# Substitutions in a nanobody against a DUF3806 protein

The target was a DUF3806 domain-containing protein from Bacteroidota.

Target sequence: MEKFTVKELENKFENFIFNIDDYLESIQNKAKSQDLDFDLSIKSVDLIEKYIVNNDITIENDDYNDLSAYLGEVVRKKIKNAQWKCNLDKENNSIYYGFPVIEGHSTEGILLSPFHLIKAFILCKKERLLLGAIENQINPELIDWSDFPTEK

Starting nanobody, numbered sequentially along the chain: DVQLVESGGGLVQPGGSLRLSCAASGRRPSSRALGWFRQAPGKEREFVVAIDAVGNTKDAVSLEGRFTISRDNAKNTVYLQINSLRPEDTAVYYCASGRFRFFGFGEREDSFDYWGQGTLVTVSS

The predicted pose of the binder on its target:
């Protein structure tokens, strides 16, 4: 990402967002042919992991893009105020610099990076890694923090 | 929909050069990846080179950099420059269009959903 100018990163982001429905259609059709129903539900996030294992997906595959877009769309559609953003913050979120991220899914400016989450599962194959990450993000507003004011 | 029309094929001598053109029209060709595949007689269609909507390129390593892609978004046209032509380069050359992807700029036919009719390049020995 550091080899791209800010304008180039913004152009990459705009093209990604512009094509996002096509990415979903592509991966949904491929998953359906393997009896995996990518219905944009939160539960379908576990099916992303099955798809990655079944097809030996790596970060060099086109499906890496489409699975990352799918994960992000699940979050954006199911969590209040979640929106896509091009992360240009080099100081506080430098690991996510230049990537499409989700923001607004939490009460603080915390970012969720679908590309980094999908990559993490590709590399470690820990079961339910993706769903666990999503549930941690959507649960802060569902958990009664008044009983646990300083934990987590 | 995207429509693709190739031109520039023909008979050339070994060691020569040729420039193929692909005119793209329809739904937002400038936001798509454009690429070239080829199919020699009796062989499977193979990836040659592609360029994405932001100008990144990828070429087949086996072609030793003899194939260069460029695009002119004002004309919605992509070009394939073929240098140091060899008899084994004889093939039908296809222009193809695929969706822009942030990562995973692939070489597979299933990465491309619109195809031209092809243009024949013959390299005489």
């Amino acid at each position: 990402m550091e080899k791209f100018t800010v304008k180039e990163l913004e152009n990459k982001f705009e093209n990604f967002i512009f094509n996002i429905d096509d990415y979903l259609e592509s991966i949904q059709n491929k998953a359906k042919s393997q009896d995996l129903d990518f219905d944009l539900s939160i539960k379908s996030v576990d099916l992303i992991e099955k798809y990655i294992v079944n097809n030996d997906i790596t970060i060099e595959n086109d499906d890496y893009n489409d699975l990352s877009a799918y994960l992000g769309e699940v979050v954006r559609k199911k969590i209040k105020n979640a929106q896509w953003k091009c992360n240009l913050d080099k100081e506080n979120n430098s690991i996510y610099y230049g990537f499409p991220v989700i923001e607004g899914h939490s009460t603080e400016g915390i970012l969720l990076s679908p590309f980094h989450l999908i990559k993490a599962f590709i590399l470690c194959k820990k079961e339910r890694l993706l769903l666990g990450a999503i549930e941690n993000q959507i649960n802060p507003e569902l958990i009664d923090w008044s009983d646990f004011p300083t934990e987590k | 929909d995207v429509q693709l029309v190739e031109s520039g094929g023909g008979l050339v001598q070994p060691g020569g050069s040729l420039r193929l053109s692909c005119a793209a029209s329809g739904r937002r060709p400038s936001s798509r990846a454009l690429g070239w595949f080829r199919q020699a007689p009796g062989k499977e269609r193979e990836f040659v080179v592609a360029i994405d909507a932001v100008g990144n390129t990828k070429d087949a390593v086996s072609l030793e950099g003899r194939f260069t892609i460029s695009r002119d978004n004002a004309k919605n046209t992509v070009y394939l420059q073929i240098n140091s032509l060899r008899p084994e380069d004889t093939a039908v050359y296809y222009c193809a269009s695929g969706r822009f992807r942030f990562f995973g700029f692939g070489e597979r036919e299933d990465s491309f959903d619109y195809w031209g009719q092809g243009t024949l390049v013959t390299v005489s020995s």

All structures and binding changes described here were computed, not measured.

## Variant 1

N56S+F103L+S111A was applied to the starting nanobody, the first parent sequence. Binder Asn56 had grazed target Phe4 and Lys12, Phe103 had rested against target Met1, Tyr64, Phe99 and Phe115, and Ser111 had hydrogen-bonded to target Asp62.

The complex was predicted to form more readily, and this variant became the parent sequence. Leu103 kept the three aromatic partners, suggesting that an aliphatic side chain sufficed there, while Ala111 lost the hydrogen bond. The contacts did not explain the gain.

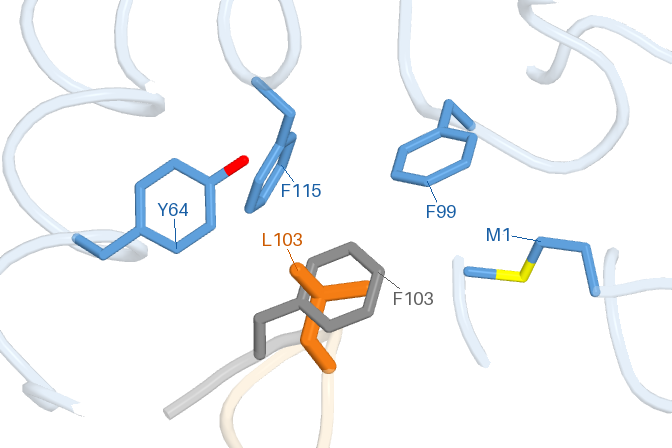
F103L with target Met1, Tyr64, Phe99 and Phe115 (old side chain gray, new orange, target blue). Here and below, any dashes link polar atoms that lie close in one sampled model; only those that persist from model to model count as bonds in the text.

## Variant 2

In S31D+A111S, binder Ser31 had lain against target Phe18, and Ala111 had skimmed target Asp62.

Predicted binding strength seemed level with the parent sequence, which was retained. Asp31 made only marginal contacts, but Ser111 hydrogen-bonded to Asp62, which also gained a salt bridge from binder Arg101. Loss and gain may have cancelled.

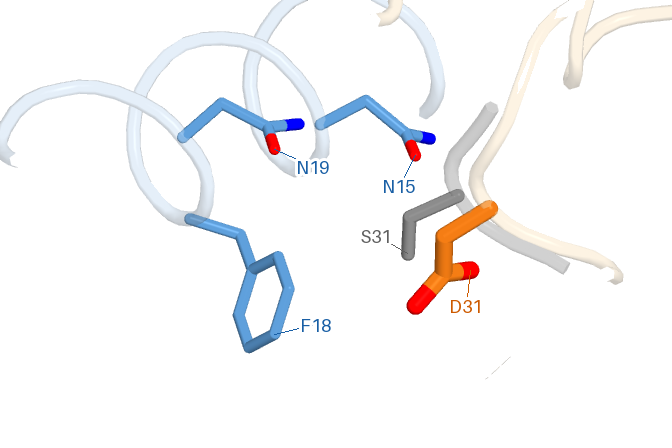
S31D with target Asn15, Phe18 and Asn19.

## Variant 3

Before L34M+A53P+L103Y, binder Leu34 had no lasting contact, Ala53 grazed target Asn15, and Leu103 met the target's aromatic cluster.

Modelled target engagement fell below that of the parent sequence. Pro53 settled against Asn15 and Tyr103 added target Ile59, but binder Arg27 lost its salt bridge to target Asp22, possibly outweighing the extra packing.

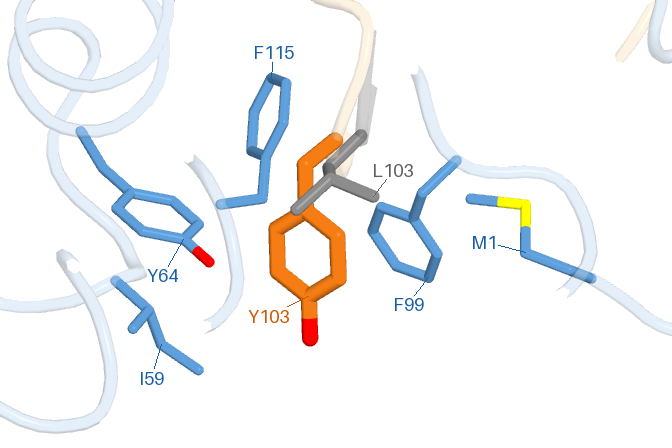
L103Y with target Ile59, Tyr64, Phe99 and Phe115.

## Variant 4

V54Q+F100L+L103M altered Leu103 and two other hydrophobic binder residues. Val54 had touched target Asn11 and Lys12, and Phe100 had covered target Lys12, Asn15 and Phe16.

The complex was expected to form less readily. Gln54 and Leu100 both lost that packing, and Met103 exchanged target Phe99 for Met1. Reduced surface burial was a plausible cause.

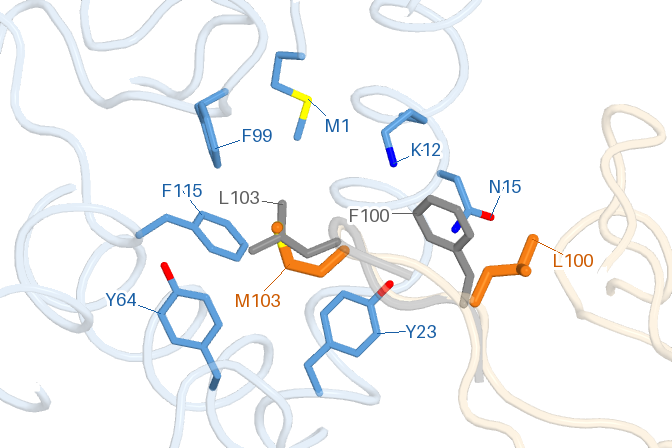
L103M+F100L with target Met1, Asn15, Tyr23, Tyr64 and Phe115.

## Variant 5

S31D+A53P replaced the binder serine lying on target Phe18 and the alanine near target Asn15.

Computed binding seemed weaker than for the parent sequence. Neither new residue made a firm contact. Aspartate again loosened the Phe18 packing, this time without possible compensation from binder Ser111, although proline could also have been responsible.

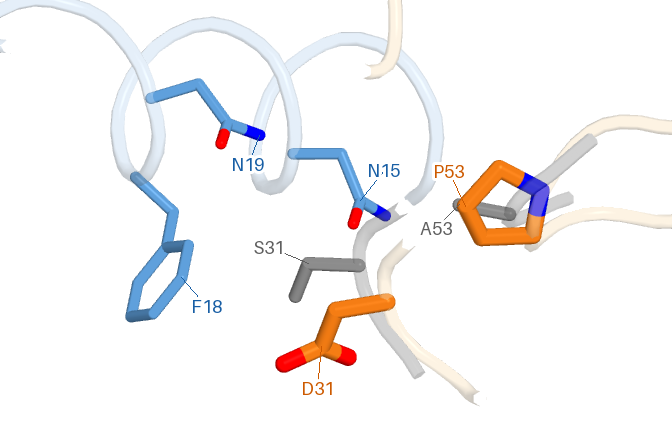
S31D+A53P with target Asn15, Phe18 and Asn19.

## Variant 6

V54I+L103Y+G106V enlarged three binder residues, which had respectively met target Asn11 and Lys12, sat on the aromatic cluster, and brushed target Asp62.

Predicted engagement was reduced, although Ile54 reached target Phe4 and Tyr103 reached target Ile59. These added contacts left the decline unexplained; valine may have constrained a loop that needed glycine's flexibility.

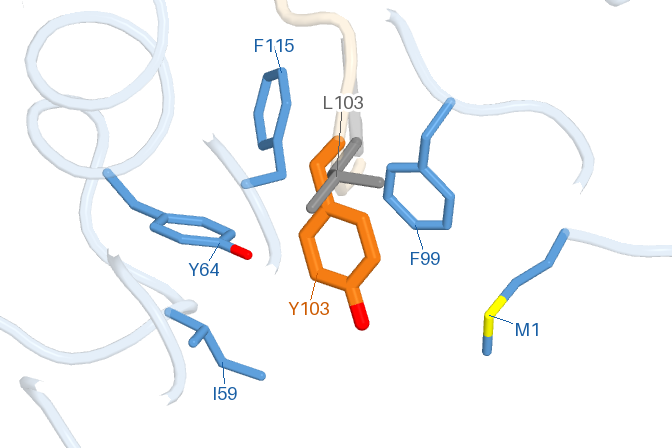
L103Y with target Ile59, Tyr64, Phe99 and Phe115.

## Variant 7

R28K+D110E conserved both charges. Binder Arg28 had leaned on target Phe18, and Asp110 had scarcely reached target Asp62.

The complex was predicted to form far more readily, making this the new parent sequence. Lys28 kept the Phe18 packing, hydrogen-bonded to that residue's backbone and formed salt bridges with target Asp21 and Asp22. Nearby in CDR1, Arg27 gained a bridge to Asp21, and Ser31 gained hydrogen bonds to target Asn15 and Asn19.

Because Glu110 remained peripheral, the likelier cause was lysine's compact charged group fitting this acidic stretch of helix, though neither substitution was tested alone.

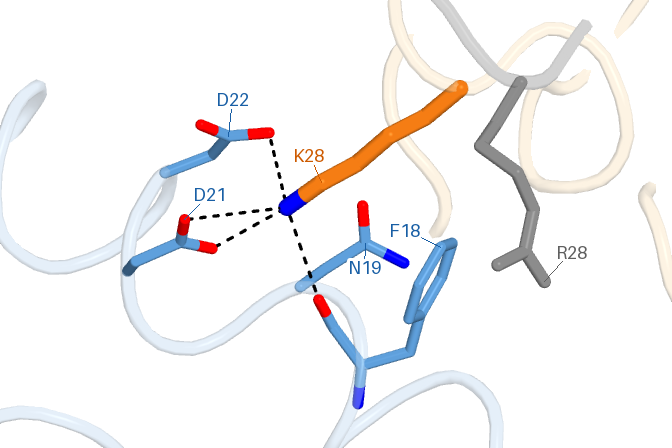
R28K with target Phe18, Asn19, Asp21 and Asp22.

## Variant 8

In S31F+R101K+A111S, binder Ser31 had bonded to target Asn15 and Asn19. Arg101 had lain along target Asp62 and Asn65 and paired with Asp66, while Ala111 had grazed Asp62.

Predicted binding strength seemed far lower than for the parent sequence. Lys101 preserved arginine's contacts and Ser111 bonded to Asp62, but Phe31 lost both hydrogen bonds, and both bridges to target Asp21 disappeared. The bulky ring probably disturbed the CDR1 network.

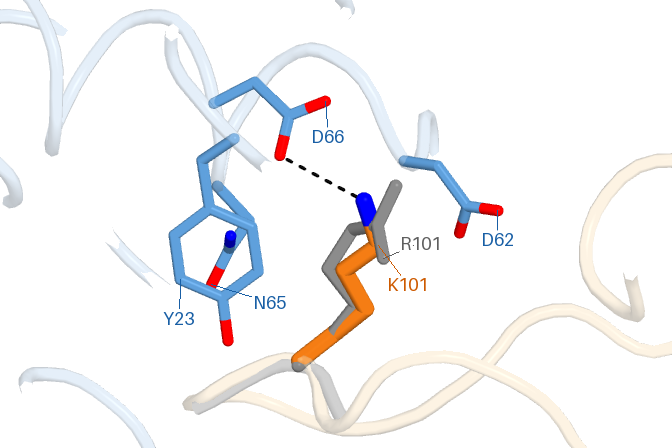
R101K with target Asp62, Asn65 and Asp66.

## Variant 9

F100N+R101W replaced the binder's ring on target Lys12, Asn15 and Phe16, and its charged partner for target Asp66.

Modelled engagement dropped sharply. Asn100 kept only a backbone hydrogen bond to target Tyr23, and Trp101 offered Asp66 a hydrogen bond instead of a salt bridge. Lost packing and lost charge pairing may both have contributed.

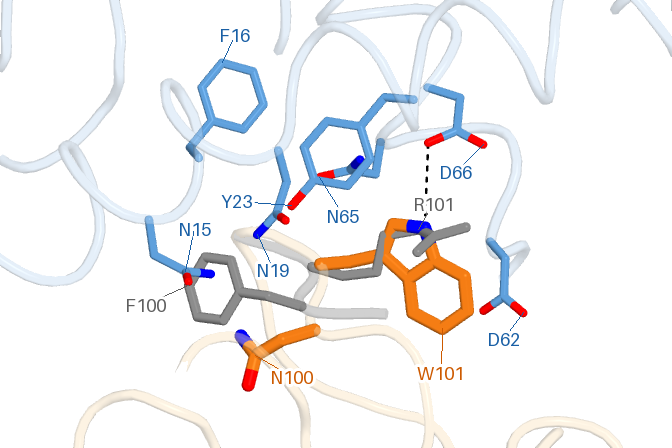
R101W+F100N with target Phe16, Tyr23, Asp62 and Asp66.

## Variant 10

F100I+R101N+F102G altered the same pair and binder Phe102, which had nestled among target Met1, Lys12, Phe16, Phe99, Pro100 and Phe115.

The complex was expected to form far less readily. Ile100 and Gly102 retained only backbone hydrogen bonds, and Asn101 lost the Asp66 bridge. Removing both rings probably stripped away much of the interface's hydrophobic core.

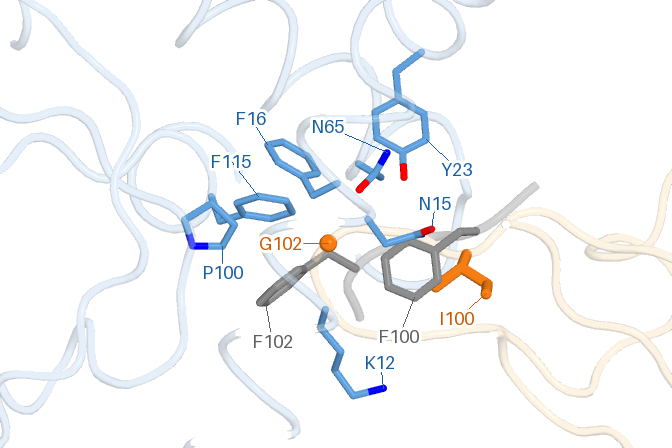
F102G+F100I with target Lys12, Phe16, Pro100 and Phe115.

## Variant 11

K28R+F100Y+F102Y changed the binder lysine paired with target Asp21 and Asp22, and both rings adjoining target Phe16.

Computed binding seemed much weaker than for the parent sequence. Arg28 kept only its packing against target Phe18. Both tyrosines stayed largely packed, and Tyr102 bonded to the backbone of target Gly98. The lost salt bridges, or the cost of burying hydroxyl groups, could explain the decline.

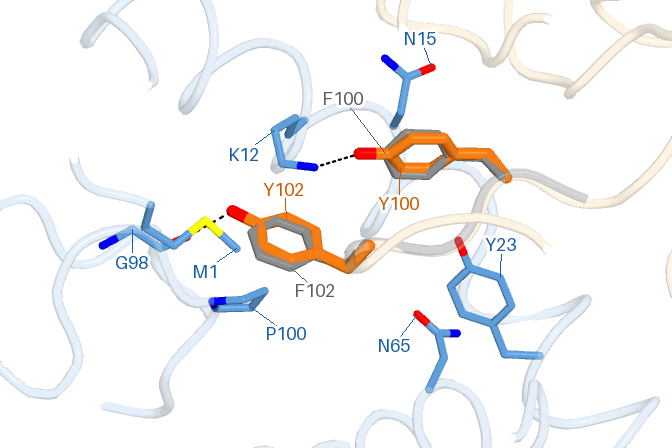
F102Y+F100Y with target Lys12, Asn15, Gly98 and Pro100.

## Variant 12

Before K28R+R99Q+R101K, binder Lys28 bridged target Asp21 and Asp22, Arg99 skimmed target Asp22 and Ser26, and Arg101 paired with target Asp66.

Predicted engagement decreased. Gln99 remained marginal and Lys101 kept its partners, whereas Arg28 lost its salt bridges and binder Ser31 its hydrogen bonds. This pointed to position 28 without isolating it.

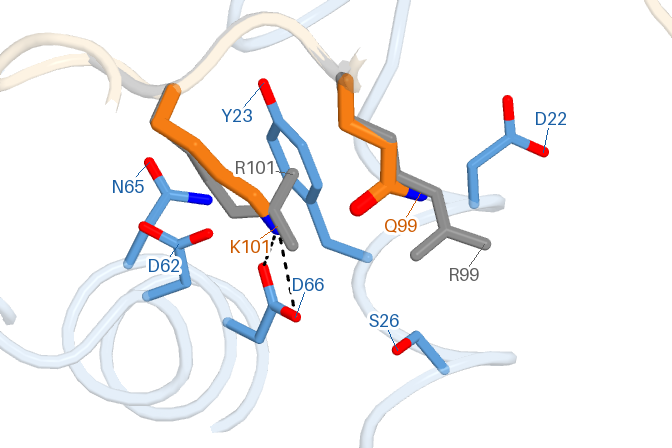
R101K+R99Q with target Asp22, Ser26, Asp62 and Asp66.

## Variant 13

K28R+F100H replaced the same bridging lysine and the binder ring covering target Lys12, Asn15 and Phe16.

The complex was predicted to form much less readily. Binder Arg27 and Arg28 were left without salt bridges, and the smaller, more polar His100 packed against Asn15 alone. Both loops had probably loosened their hold.

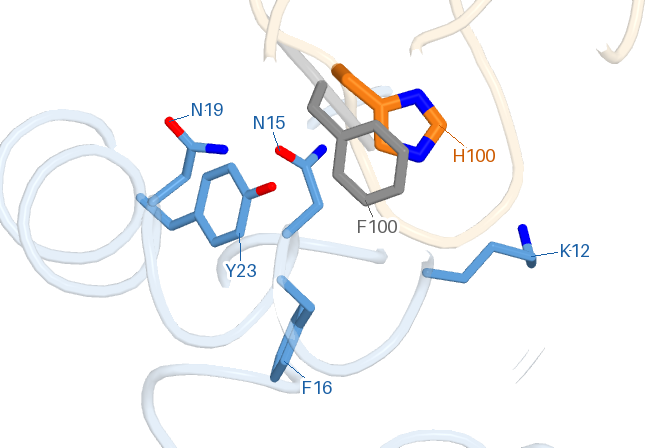
F100H with target Lys12, Asn15 and Phe16.

## Variant 14

In V54Q+F100Y+A111R, binder Val54 had touched target Asn11 and Lys12, Phe100 had lain on the same helix, and Ala111 had brushed target Asp62.

Modelled binding strength seemed far below that of the parent sequence. Arg111 gained a bridge to Asp62, but Gln54 lost Asn11. Tyr100 bonded to the Lys12 backbone while losing packing against target Lys12 and Phe16. The polar gains apparently could not replace that packing.

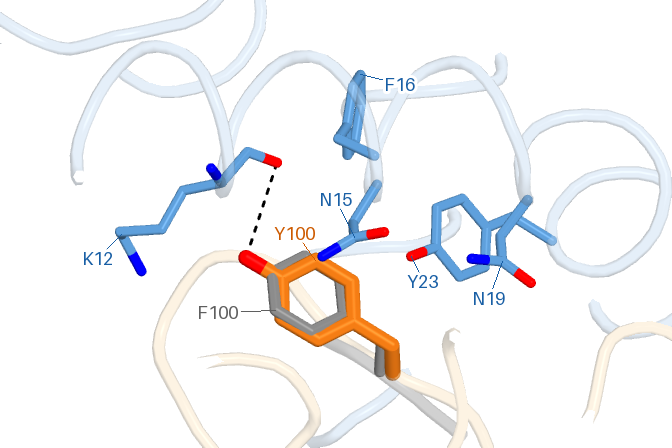
F100Y with target Lys12, Asn15 and Phe16.

## Variant 15

R99Y+F100L changed the binder arginine loosely adjoining target Asp22 and Ser26, and the ring against target Phe16.

Computed engagement was greatly reduced. Tyr99 lay against target Asn19, Asp22 and Tyr23, but Leu100 made only backbone hydrogen bonds, and binder Arg27 lost both bridges. A neighbouring ring seemed unable to stand in for Phe100.

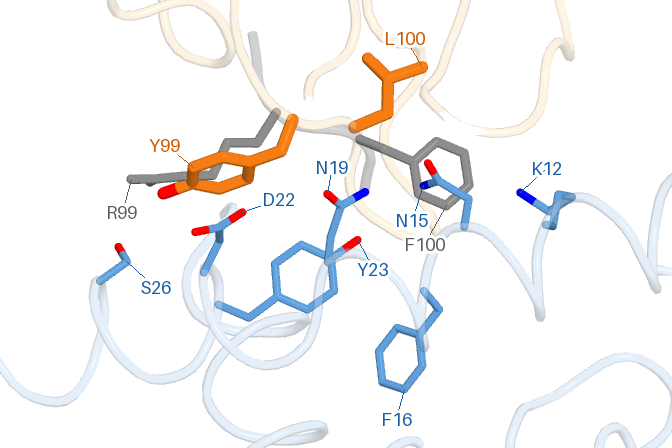
F100L+R99Y with target Phe16, Asn19, Asp22 and Tyr23.

## Variant 16

V54Y+F100Q+A111I replaced two binder residues on the target helix around Lys12, and the alanine near target Asp62.

The complex was expected to form far less readily. Tyr54 met target Lys12 and Asn15, Ile111 stayed peripheral, and Gln100 retained only its backbone bond to target Tyr23. The missing phenylalanine was again a likely contributor.

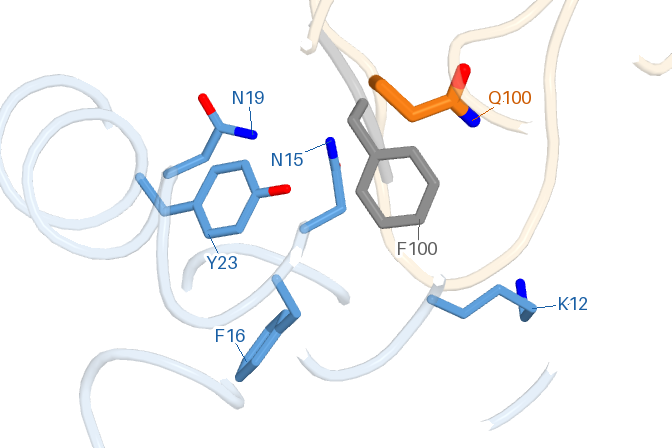
F100Q with target Lys12, Asn15, Phe16 and Tyr23.

## The resulting design

Variant 7 was the overall best, carrying R28K+N56S+F103L+D110E+S111A. Its interface was confidently modelled, and its predicted binding far exceeded that of the starting nanobody.

Final sequence: DVQLVESGGGLVQPGGSLRLSCAASGRKPSSRALGWFRQAPGKEREFVVAIDAVGSTKDAVSLEGRFTISRDNAKNTVYLQINSLRPEDTAVYYCASGRFRFLGFGEREEAFDYWGQGTLVTVSS

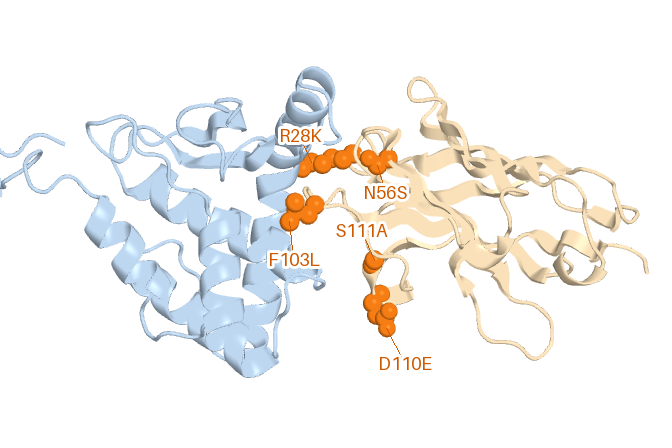
The final complex, with target pale blue, binder pale orange and substituted side chains as orange spheres.

## What the predictions favored

In binder CDR1, the predictions favored positive charges, Arg27 and Lys28, facing target Asp21 and Asp22, with a small, polar Ser31 beside target Asn15 and Asn19. In CDR3, they favored phenylalanines at 100 and 102 around target Phe16, a positive residue at 101 for target Asp66, and leucine at 103 on the aromatic cluster. The compact Val54 of CDR2 added packing.

Variants fared worse in the model when they restored Arg28, replaced Phe100 or Phe102 even with tyrosine, enlarged Val54, or introduced Phe31, Pro53 or Tyr103 into the binder. These substitutions always came with others, so each warning is an inference. Overall, the predictions favored preserving the CDR1 polar network and CDR3 hydrophobic core together over adding contacts around them.